A nanobody against a STAS/SEC14 domain-containing protein from Paraglaciecola

A histidine sits on a helix of the target, a STAS/SEC14 domain-containing protein from Paraglaciecola, offering a binder both a flat ring to pack against and nitrogens for hydrogen bonding. Glutamates and aliphatic side chains lie nearby, on the same helix and a neighbouring strand. All structures and binding effects described here are computed, not measured.

The target sequence, which may be one domain of the protein, is: MIEHGSFELEITGNVLILRAFDSWNYQTASRWVEETKELASHLKSNPWLCICDLTQWELATPDIHYAVLDLNLWLDENNLRYLAIVHNSALQKAVLQKSHEVFRNVEVEYFSNLDEGYAWLESVSSSLDSKNSKASNHL

The starting nanobody is: QVQLAESGGGLVQPGGSLRLSCSASGGLSGLNIVGWYRQAPGKQRELVASILIPVPGSTNYADSVKGRFTISRDNVEKRVYLEMNNLKPEDTAVYYCNALRRGTRYWGQGTQVTVSS

Here is the predicted structure of the unmutated complex.
């Protein structure tokens, strides 16, 4: 019933930015899933990118597992192409890698600092230009 | 803190039109999404339409209103509108403006729309 932990969501261009804080309980994770889908529904008509700043985040309780799986499957089917994860520990990275195994269309990369995550997104975003949409019809 | 104010509700006959307006304190800058929800008596609030603020032209609609309702924003970045055409009795509800800013959702007080012959 009461939320524990928090997050911020922001959109810049075709990039969804998550900043996560503290430990999440189920209520916080549920709201995060709902708001992410709402925002992404506005981006999904074209390929888009996401960066998750988890440098101030602890892990969530185990009971969010199916909500996270549902979101990841939805993202994979809704035009997310590149996901940058900025983690704060090897354990956090390992848990996230496990949850991301469902991705078929999303390329996920893991970074230990935020500047590297943004630099990677900038470098891959050029591959999303309008030529890719034409390639699906002609090549 | 964002404060939202709705206007434009009222009574209209089936097939008629209304235009709802929502103003945000401090304007639209800094908001992620502004949208319209509605709640009929005995029902849960449901999304009607939303518009992404940082990227012009991105809109989303509930299936029940596609082709009849249009959400838009003004040029001076202070208001969001819902143009409601070909109104039906099932559109009768309290309509709420809603804004999402950095993970926090804000609601207006609501405006009644009644479609009745």
């Amino acid at each position: 019933m009461i939320e524990h932990g928090s997050f911020e969501l922001e959109i810049t261009g075709n990039v969804l930015i998550l900043r996560a804080f503290d430990s999440w309980n189920y209520q916080t994770a549920s709201r995060w899933v709902e708001e992410t889908k709402e925002l992404a529904s506005h981006l999904k008509s074209n390929p888009w990118l996401c960066i998750c700043d988890l440098t101030q985040w602890e892990l969530a309780t185990p009971d969010i597992h199916y909500a996270v799986l549902d979101l990841n499957l939805w993202l994979d089917e809704n035009n997310l192409r590149y996901l940058a994860i900025v983690h704060n520990s090897a354990l956090q990275k390992a848990v996230l890698q496990k949850s991301h195994e469902v991705f078929r269309n999303v390329e996920v990369e893991y970074f230990s600092n935020l500047d590297e995550g943004y630099a990677w997104l900038e470098s891959v975003s050029s591959s999303l230009d309008s030529k890719n949409s034409k390639a699906s019809n002609h090549l | 803190q964002v404060q939202l104010a709705e206007s434009g509700g009222g009574l209209v006959q089936p097939g008629g039109s209304l235009r709802l307006s929502c103003s945000a304190s401090g304007g639209l800058s800094g908001l992620n999404i502004v949208g319209w929800y509605r709640q009929a008596p005995g029902k849960q609030r449901e999304l009607v339409a939303s518009i992404l603020i940082p990227v012009p032209g991105s809109t989303n609609y509930a299936d029940s209103v596609k082709g009849r309702f249009t959400i838009s924003r003004d040029n001076v970045e202070k208001r969001v509108y819902l143009e409601m055409n070909n109104l039906k009795p099932e559109d009768t509800a309290v309509y709420y403006c809603n804004a999402l800013r950095r993970g926090t959702r804000y609601w207006g007080q609501g405006t009644q729309v009644t479609v009745s012959s």

Numbering runs sequentially along each chain and follows no antibody scheme. At the start, the histidine, target H42, is surrounded by binder I33 from CDR1, S50, L52 and S58 from CDR2, and N60 from the framework. In CDR3, L100 rests on target E35 and L39, while R102 and R105 form salt bridges with target E8 and E38, respectively. Every mutation is in the binder, and each mutant is made from and compared with the working design, the best one so far.

The S50Y+R102A mutant is predicted to bind the target worse than the starting design. S50 hydrogen-bonds to target H42, and tyrosine may be too long to do the same, while alanine cannot keep the salt bridge from R102 to target E8. The mutant has no reliable modelled pose, and either mutation could be responsible.

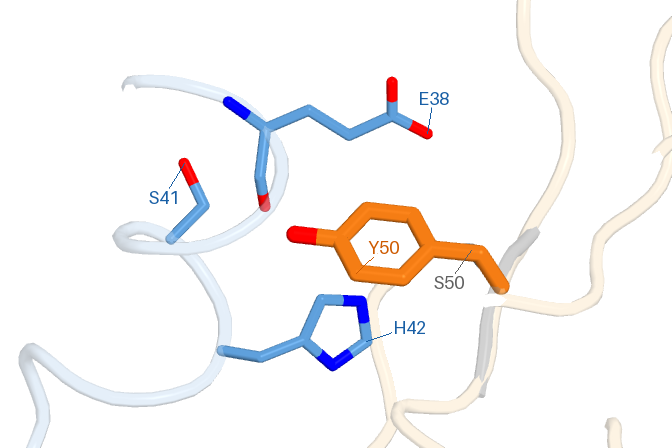
S50Y laid onto the earlier design's pose beside target E38, S41 and H42, with the old side chain gray, the new one orange and target residues blue. Here and below, any dashes link polar atoms that lie close in one sampled model; the text counts only contacts that most of the models share.

I51M is expected to yield a looser binder. I51, in CDR2, only grazes target H42, and the mutant cannot be placed with confidence, so the contacts do not explain the loss.

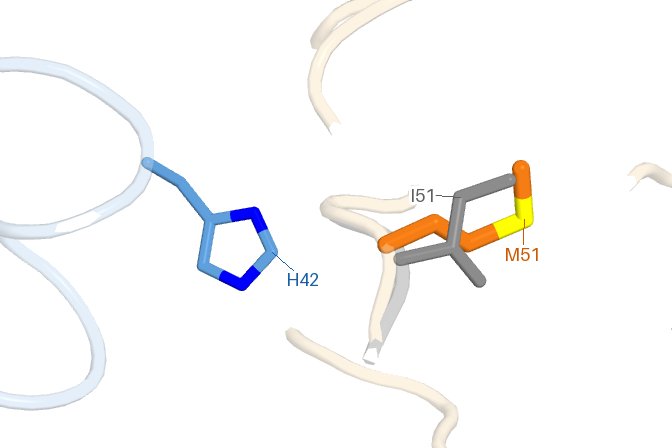
I51M near target H42.

I51Q+R102K likely makes a poorer binder, by prediction. Glutamine puts a polar group at a position that hardly meets the target. Lysine keeps the charge of R102 but lacks the broad guanidinium group that pairs with target E8. No dependable pose emerges, and the two effects cannot be separated.

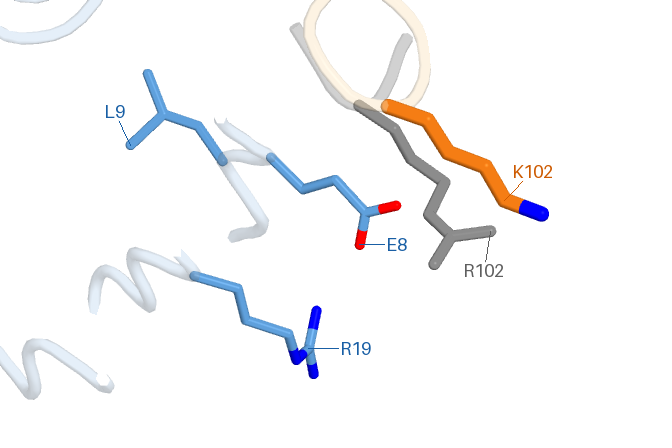
R102K laid onto the earlier design's pose, with target E8, L9 and R19.

L52I underperforms the working design in the calculation. L52 lies against target I11 and H42, whereas the isoleucine mutant finds no clear placement. The two side chains are alike in size and hydrophobicity, which suggests that the position of the branch matters here.

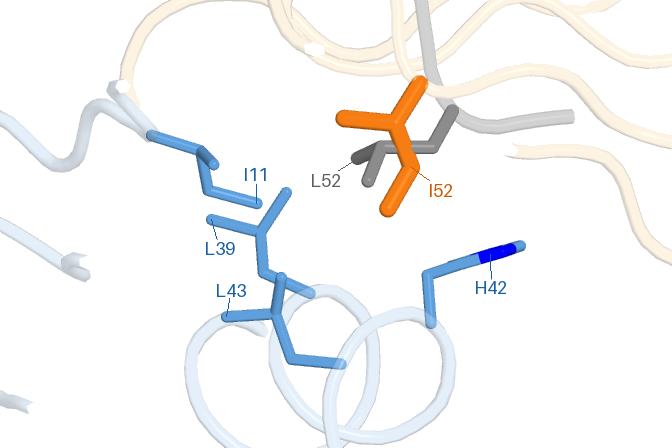
L52I among target I11, L39, H42 and L43.

The I33L+P54S mutant is predicted to bind better. I33 touches target E38, L39 and H42, but L33 keeps only H42. In CDR2, P54 brushes target I11, and S54 has no steady partner. Elsewhere, binder N32 moves its hydrogen bond from the backbone of target L9 to that of I11 and leaves L39. Binder L47 meets target E38, the backbone of binder G103 bonds to target E10, and binder V55 parts from target G13. The benefit may come from this resettling, though neither mutation can be credited alone. Both enter the working design.

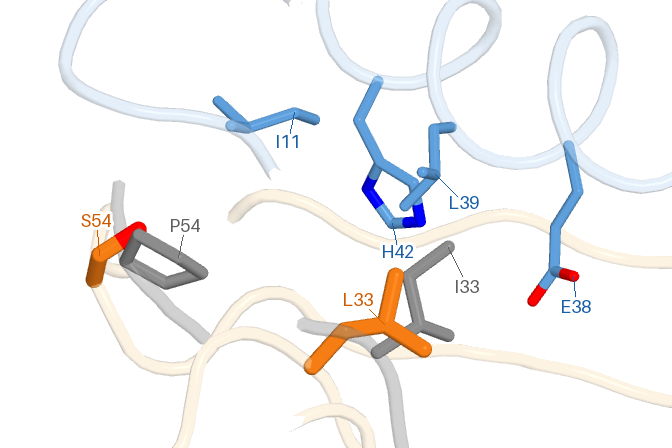
I33L+P54S with target I11, E38, L39 and H42.

N32D, applied to this new design, yields a much tighter predicted binder. In CDR1, N32 touches target I11 and bonds to its backbone; D32 instead lies against target E10. Two neighbouring negative charges would ordinarily repel, so that contact does not explain the gain. Better packing elsewhere may: binder L33 gains target E38 and L39, and binder V55 returns to target G13. In exchange, binder L47, G103 and R105 lose contacts with target E38, E10 and E35, respectively. N32D is carried forward.

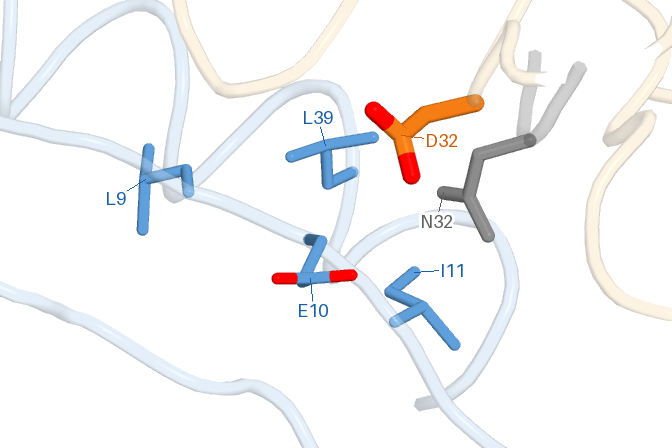
N32D with target L9, E10, I11 and L39.

L52V+L100I is computed to be a far poorer binder than the working design. L52 covers target I11 and H42, and L100 covers target E35 and L39. Both replacements branch next to the backbone and may fit these surfaces less well, although there is no trustworthy pose to confirm it.

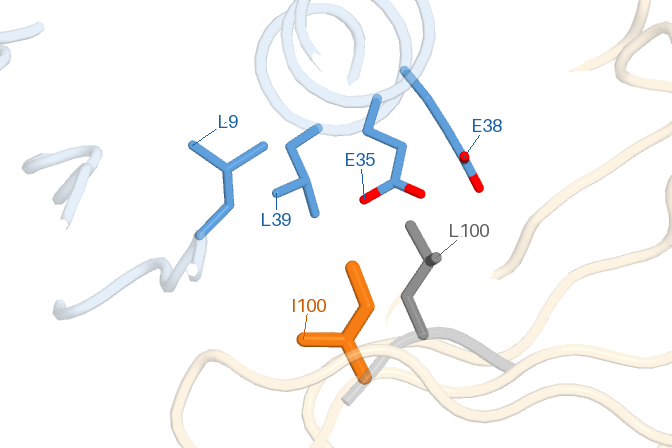
L100I with target L9, E35, E38 and L39.

L33K+T59A falls far short of the working design in prediction, with no settled pose. Lysine might seem a partner for target E38, but L33 also lies against L39 and H42, where a charge could be costly to bury. T59, in CDR2, only skims target H42, and its share of the loss is unknown.

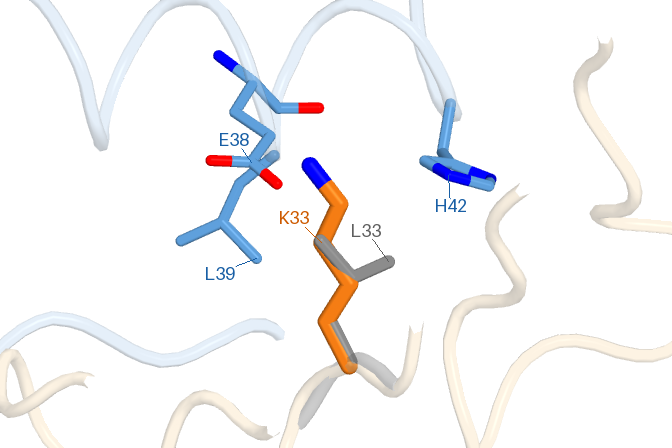
L33K laid onto the earlier design's pose, with target E38, L39 and H42.

The D32L+R102A mutant is expected to bind much worse. Leucine removes the negative charge beside target E10, but alanine removes an arginine that now forms salt bridges with target E8 and E10, despite lying near target R19. The mutant cannot be reliably positioned. Any relief from repulsion is apparently outweighed by what the two side chains supply.

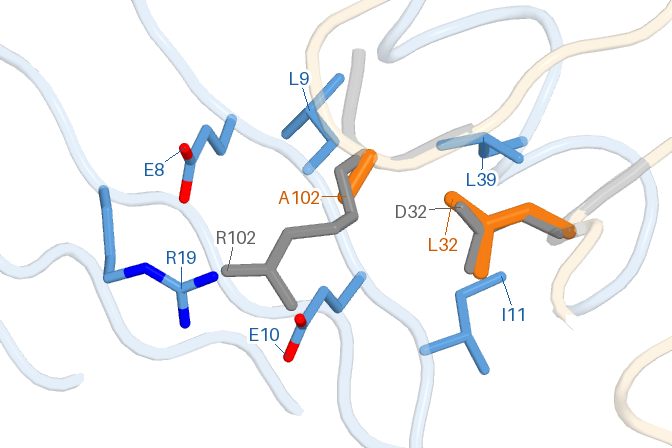
D32L+R102A with target E8, L9, E10, I11, R19 and L39.

L100N yields a much looser binder in the model, with no clear pose. Asparagine is close to leucine in shape but polar, so this single mutation suggests that nonpolar contact with target L39 and the carbon chain of E35 is important.

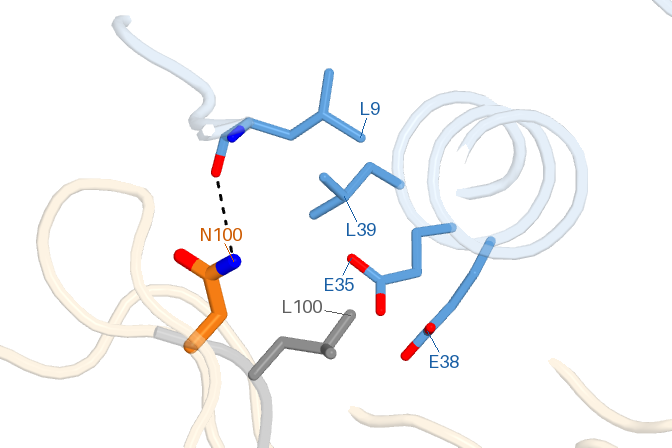
L100N with target L9, E35, E38 and L39.

S50Y+S58W likely gives a far poorer binder, according to the calculation. Both serines hydrogen-bond to target H42, and S58 also bonds to its backbone. Large aromatic rings plausibly crowd the histidine, though the mutant's placement is uncertain. This fits the earlier loss with S50Y, which also came with a second mutation.

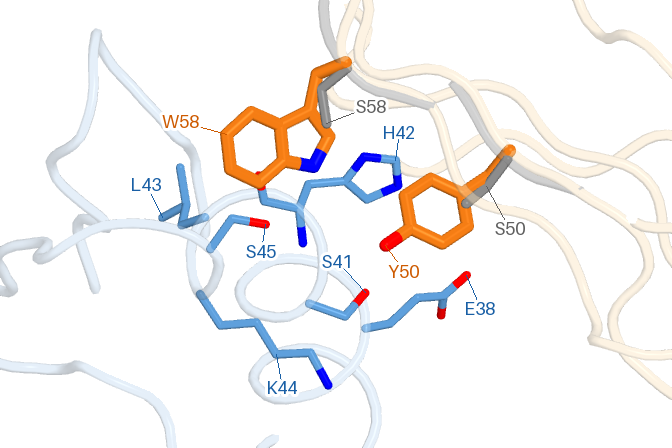
S50Y+S58W laid onto the earlier design's pose, with target E38, S41, H42, L43, K44 and S45.

V55S+T59N outperforms the working design in prediction. V55, in CDR2, simply rests on target G13; serine keeps that contact and adds a hydrogen bond to the glycine's backbone. A small hydroxyl group suits a loop residue with no side chain to shield its main chain. N59, like T59, only grazes target H42, while binder S58 trades its side-chain bonds and packing at H42 for a bond between the two backbones. The new bond to G13 is a plausible cause, but V55S is not tested alone. Both mutations are kept.

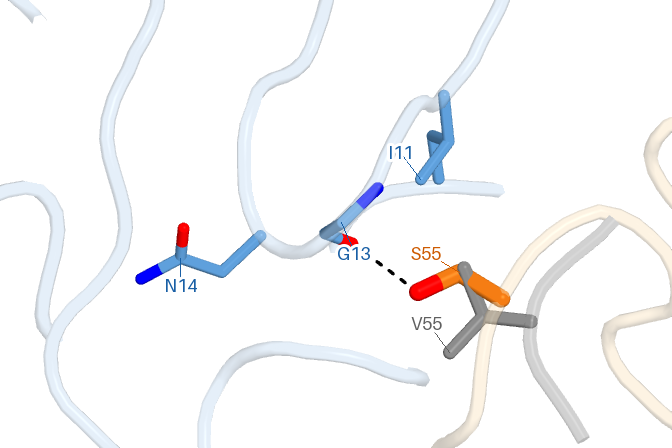
V55S with target I11, G13 and N14.

The L52N mutant is predicted to bind much worse than this updated design. An amide replaces the hydrocarbon lying on target I11 and H42, and no convincing pose remains. Taken with L52I, this suggests that the position needs both the shape and the nonpolar character of leucine.

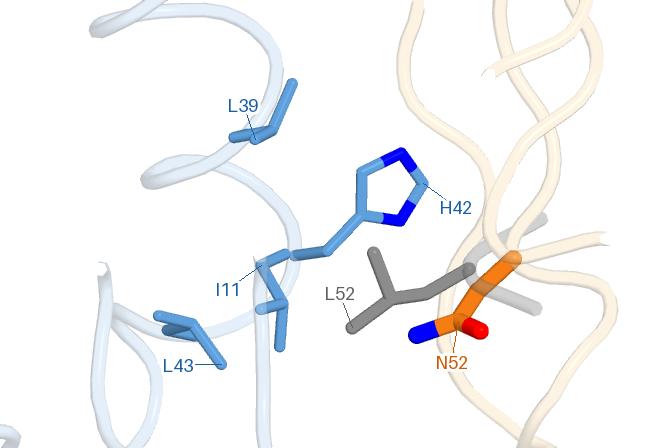
L52N with target I11, L39, H42 and L43.

S55I+R102K is modelled to yield a far looser binder, of uncertain placement. Isoleucine has no hydroxyl to offer the backbone of target G13. R102 now lies along target E8 and makes a main-chain hydrogen bond with target L9. Lysine could in principle keep that bond but may pack differently, so either mutation could contribute.

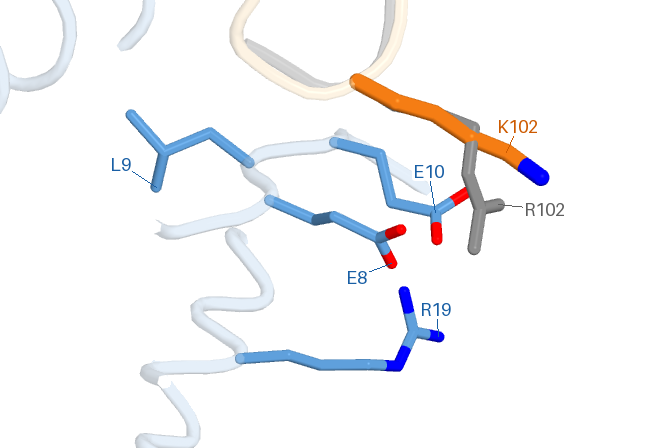
R102K laid onto the earlier design's pose, with target E8, L9, E10 and R19.

D32M+L52I is expected to be a much poorer binder and has no dependable pose. In the working design D32, still beside target E10, hydrogen-bonds to the backbone of target I11, a role for which methionine is ill suited. L52I, facing target I11 and H42, is already unfavorable alone in the starting design, so the cost of D32M itself is unclear.

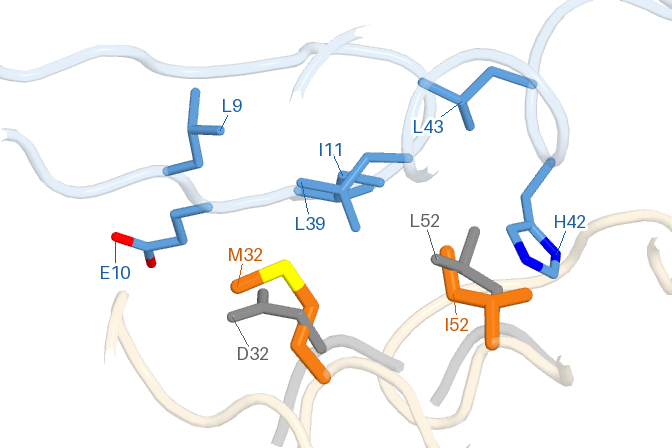
D32M+L52I with target L9, E10, I11, L39, H42 and L43.

S50N+G103D greatly underperforms the working design in the calculation, and its pose is unresolved. Asparagine may be too large to reproduce the bond from S50 to target H42. G103, in CDR3, uses its backbone to bond with target R31 and the backbone of L9. Any side chain might obstruct so close an approach, and aspartate also brings a charge to an acidic surface.

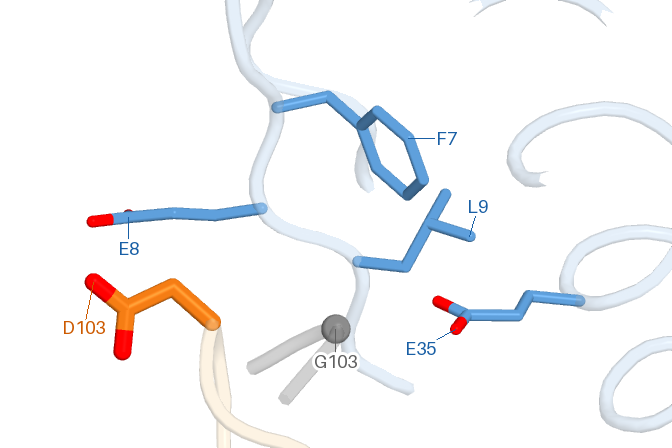
G103D with target F7, E8, L9 and E35.

The R102H+G103Q mutant is computed to bind far worse. Both original residues make main-chain hydrogen bonds with target L9, and the mutant cannot be placed securely. As with G103D, losing the glycine may disturb the fit against the strand, but the accompanying mutation again prevents a firm assignment.

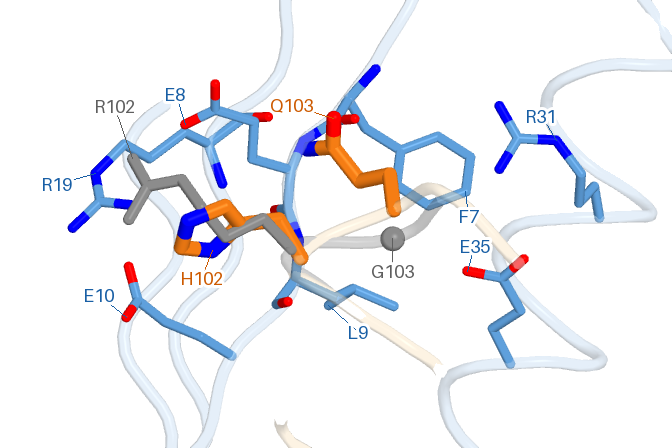
R102H+G103Q laid onto the earlier design's pose, with target F7, E8, L9, E10, R19, R31 and E35.

L33H+L100R yields a much looser predicted binder. H33 keeps the leucine's contacts with target L39 and H42 and adds a hydrogen bond to H42, but loses E38. R100 stays on target L39 and exchanges packing against E35 for a salt bridge, and binder R105 also pairs with E35. Meanwhile binder D32 and S54 lose their bonds to the backbone of target I11, and binder N60 loses its bond to target S41. The new polar contacts apparently do not repay the loss of the leucines and of these bonds.

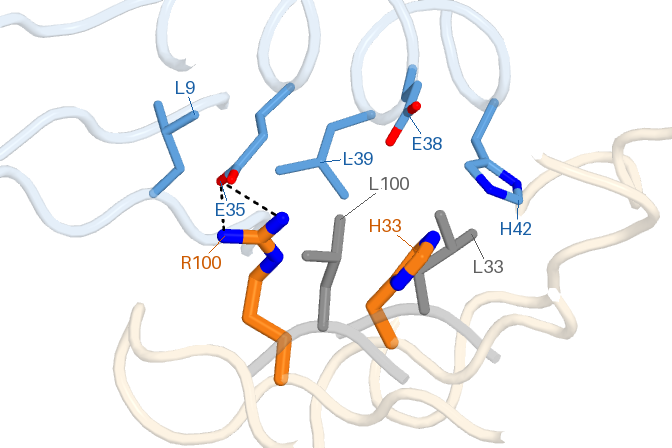
L33H+L100R with target L9, E35, E38, L39 and H42.

The best design overall carries N32D+I33L+P54S+V55S+T59N. It is predicted to bind far better than the starting nanobody, and its interface is modelled with confidence.

Its sequence is: QVQLAESGGGLVQPGGSLRLSCSASGGLSGLDLVGWYRQAPGKQRELVASILISSPGSNNYADSVKGRFTISRDNVEKRVYLEMNNLKPEDTAVYYCNALRRGTRYWGQGTQVTVSS

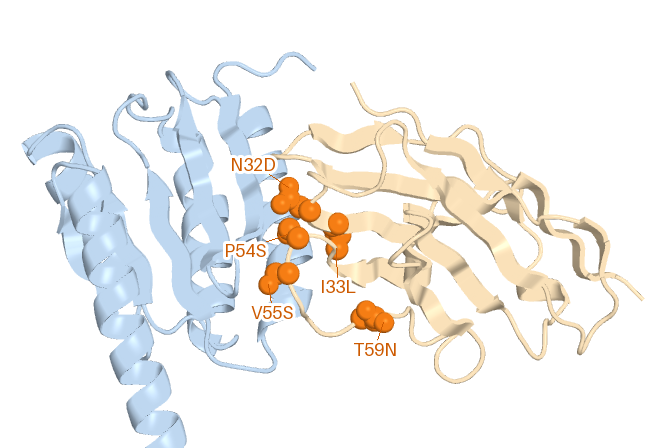
The whole final complex, with the target pale blue, the binder pale orange and the side chains that differ from the start as orange spheres.

For this target, the predictions favor leucines at binder positions 33, 52 and 100, which together cover target I11, E35, E38, L39 and H42. Around them they favor compact polar residues: binder S50, S58 and N60 hydrogen-bond to target H42, with N60 also reaching S41. Binder Y37 and R105 meet the charge of target E38 with a hydrogen bond and a salt bridge.

Along the target's strand and loop, the favored design recognizes mainly backbone. Binder D32 and S54 bond to the main chain of target I11, S55 to that of G13, and R102 and G103 to that of L9. Aspartate at position 32 gives the one large predicted gain traceable to a single mutation, despite the nearby target E10. Support for L33, the serines, R102 and G103 rests on paired mutations and is less certain.

The predictions argue against polar or beta-branched replacements for the leucines, larger side chains at positions 50 and 58 beside target H42, and changes to binder I51 or the R102 and G103 pair. They favor a close nonpolar fit ringed by small hydrogen-bonding groups, even over a new salt bridge to one of the target's glutamates.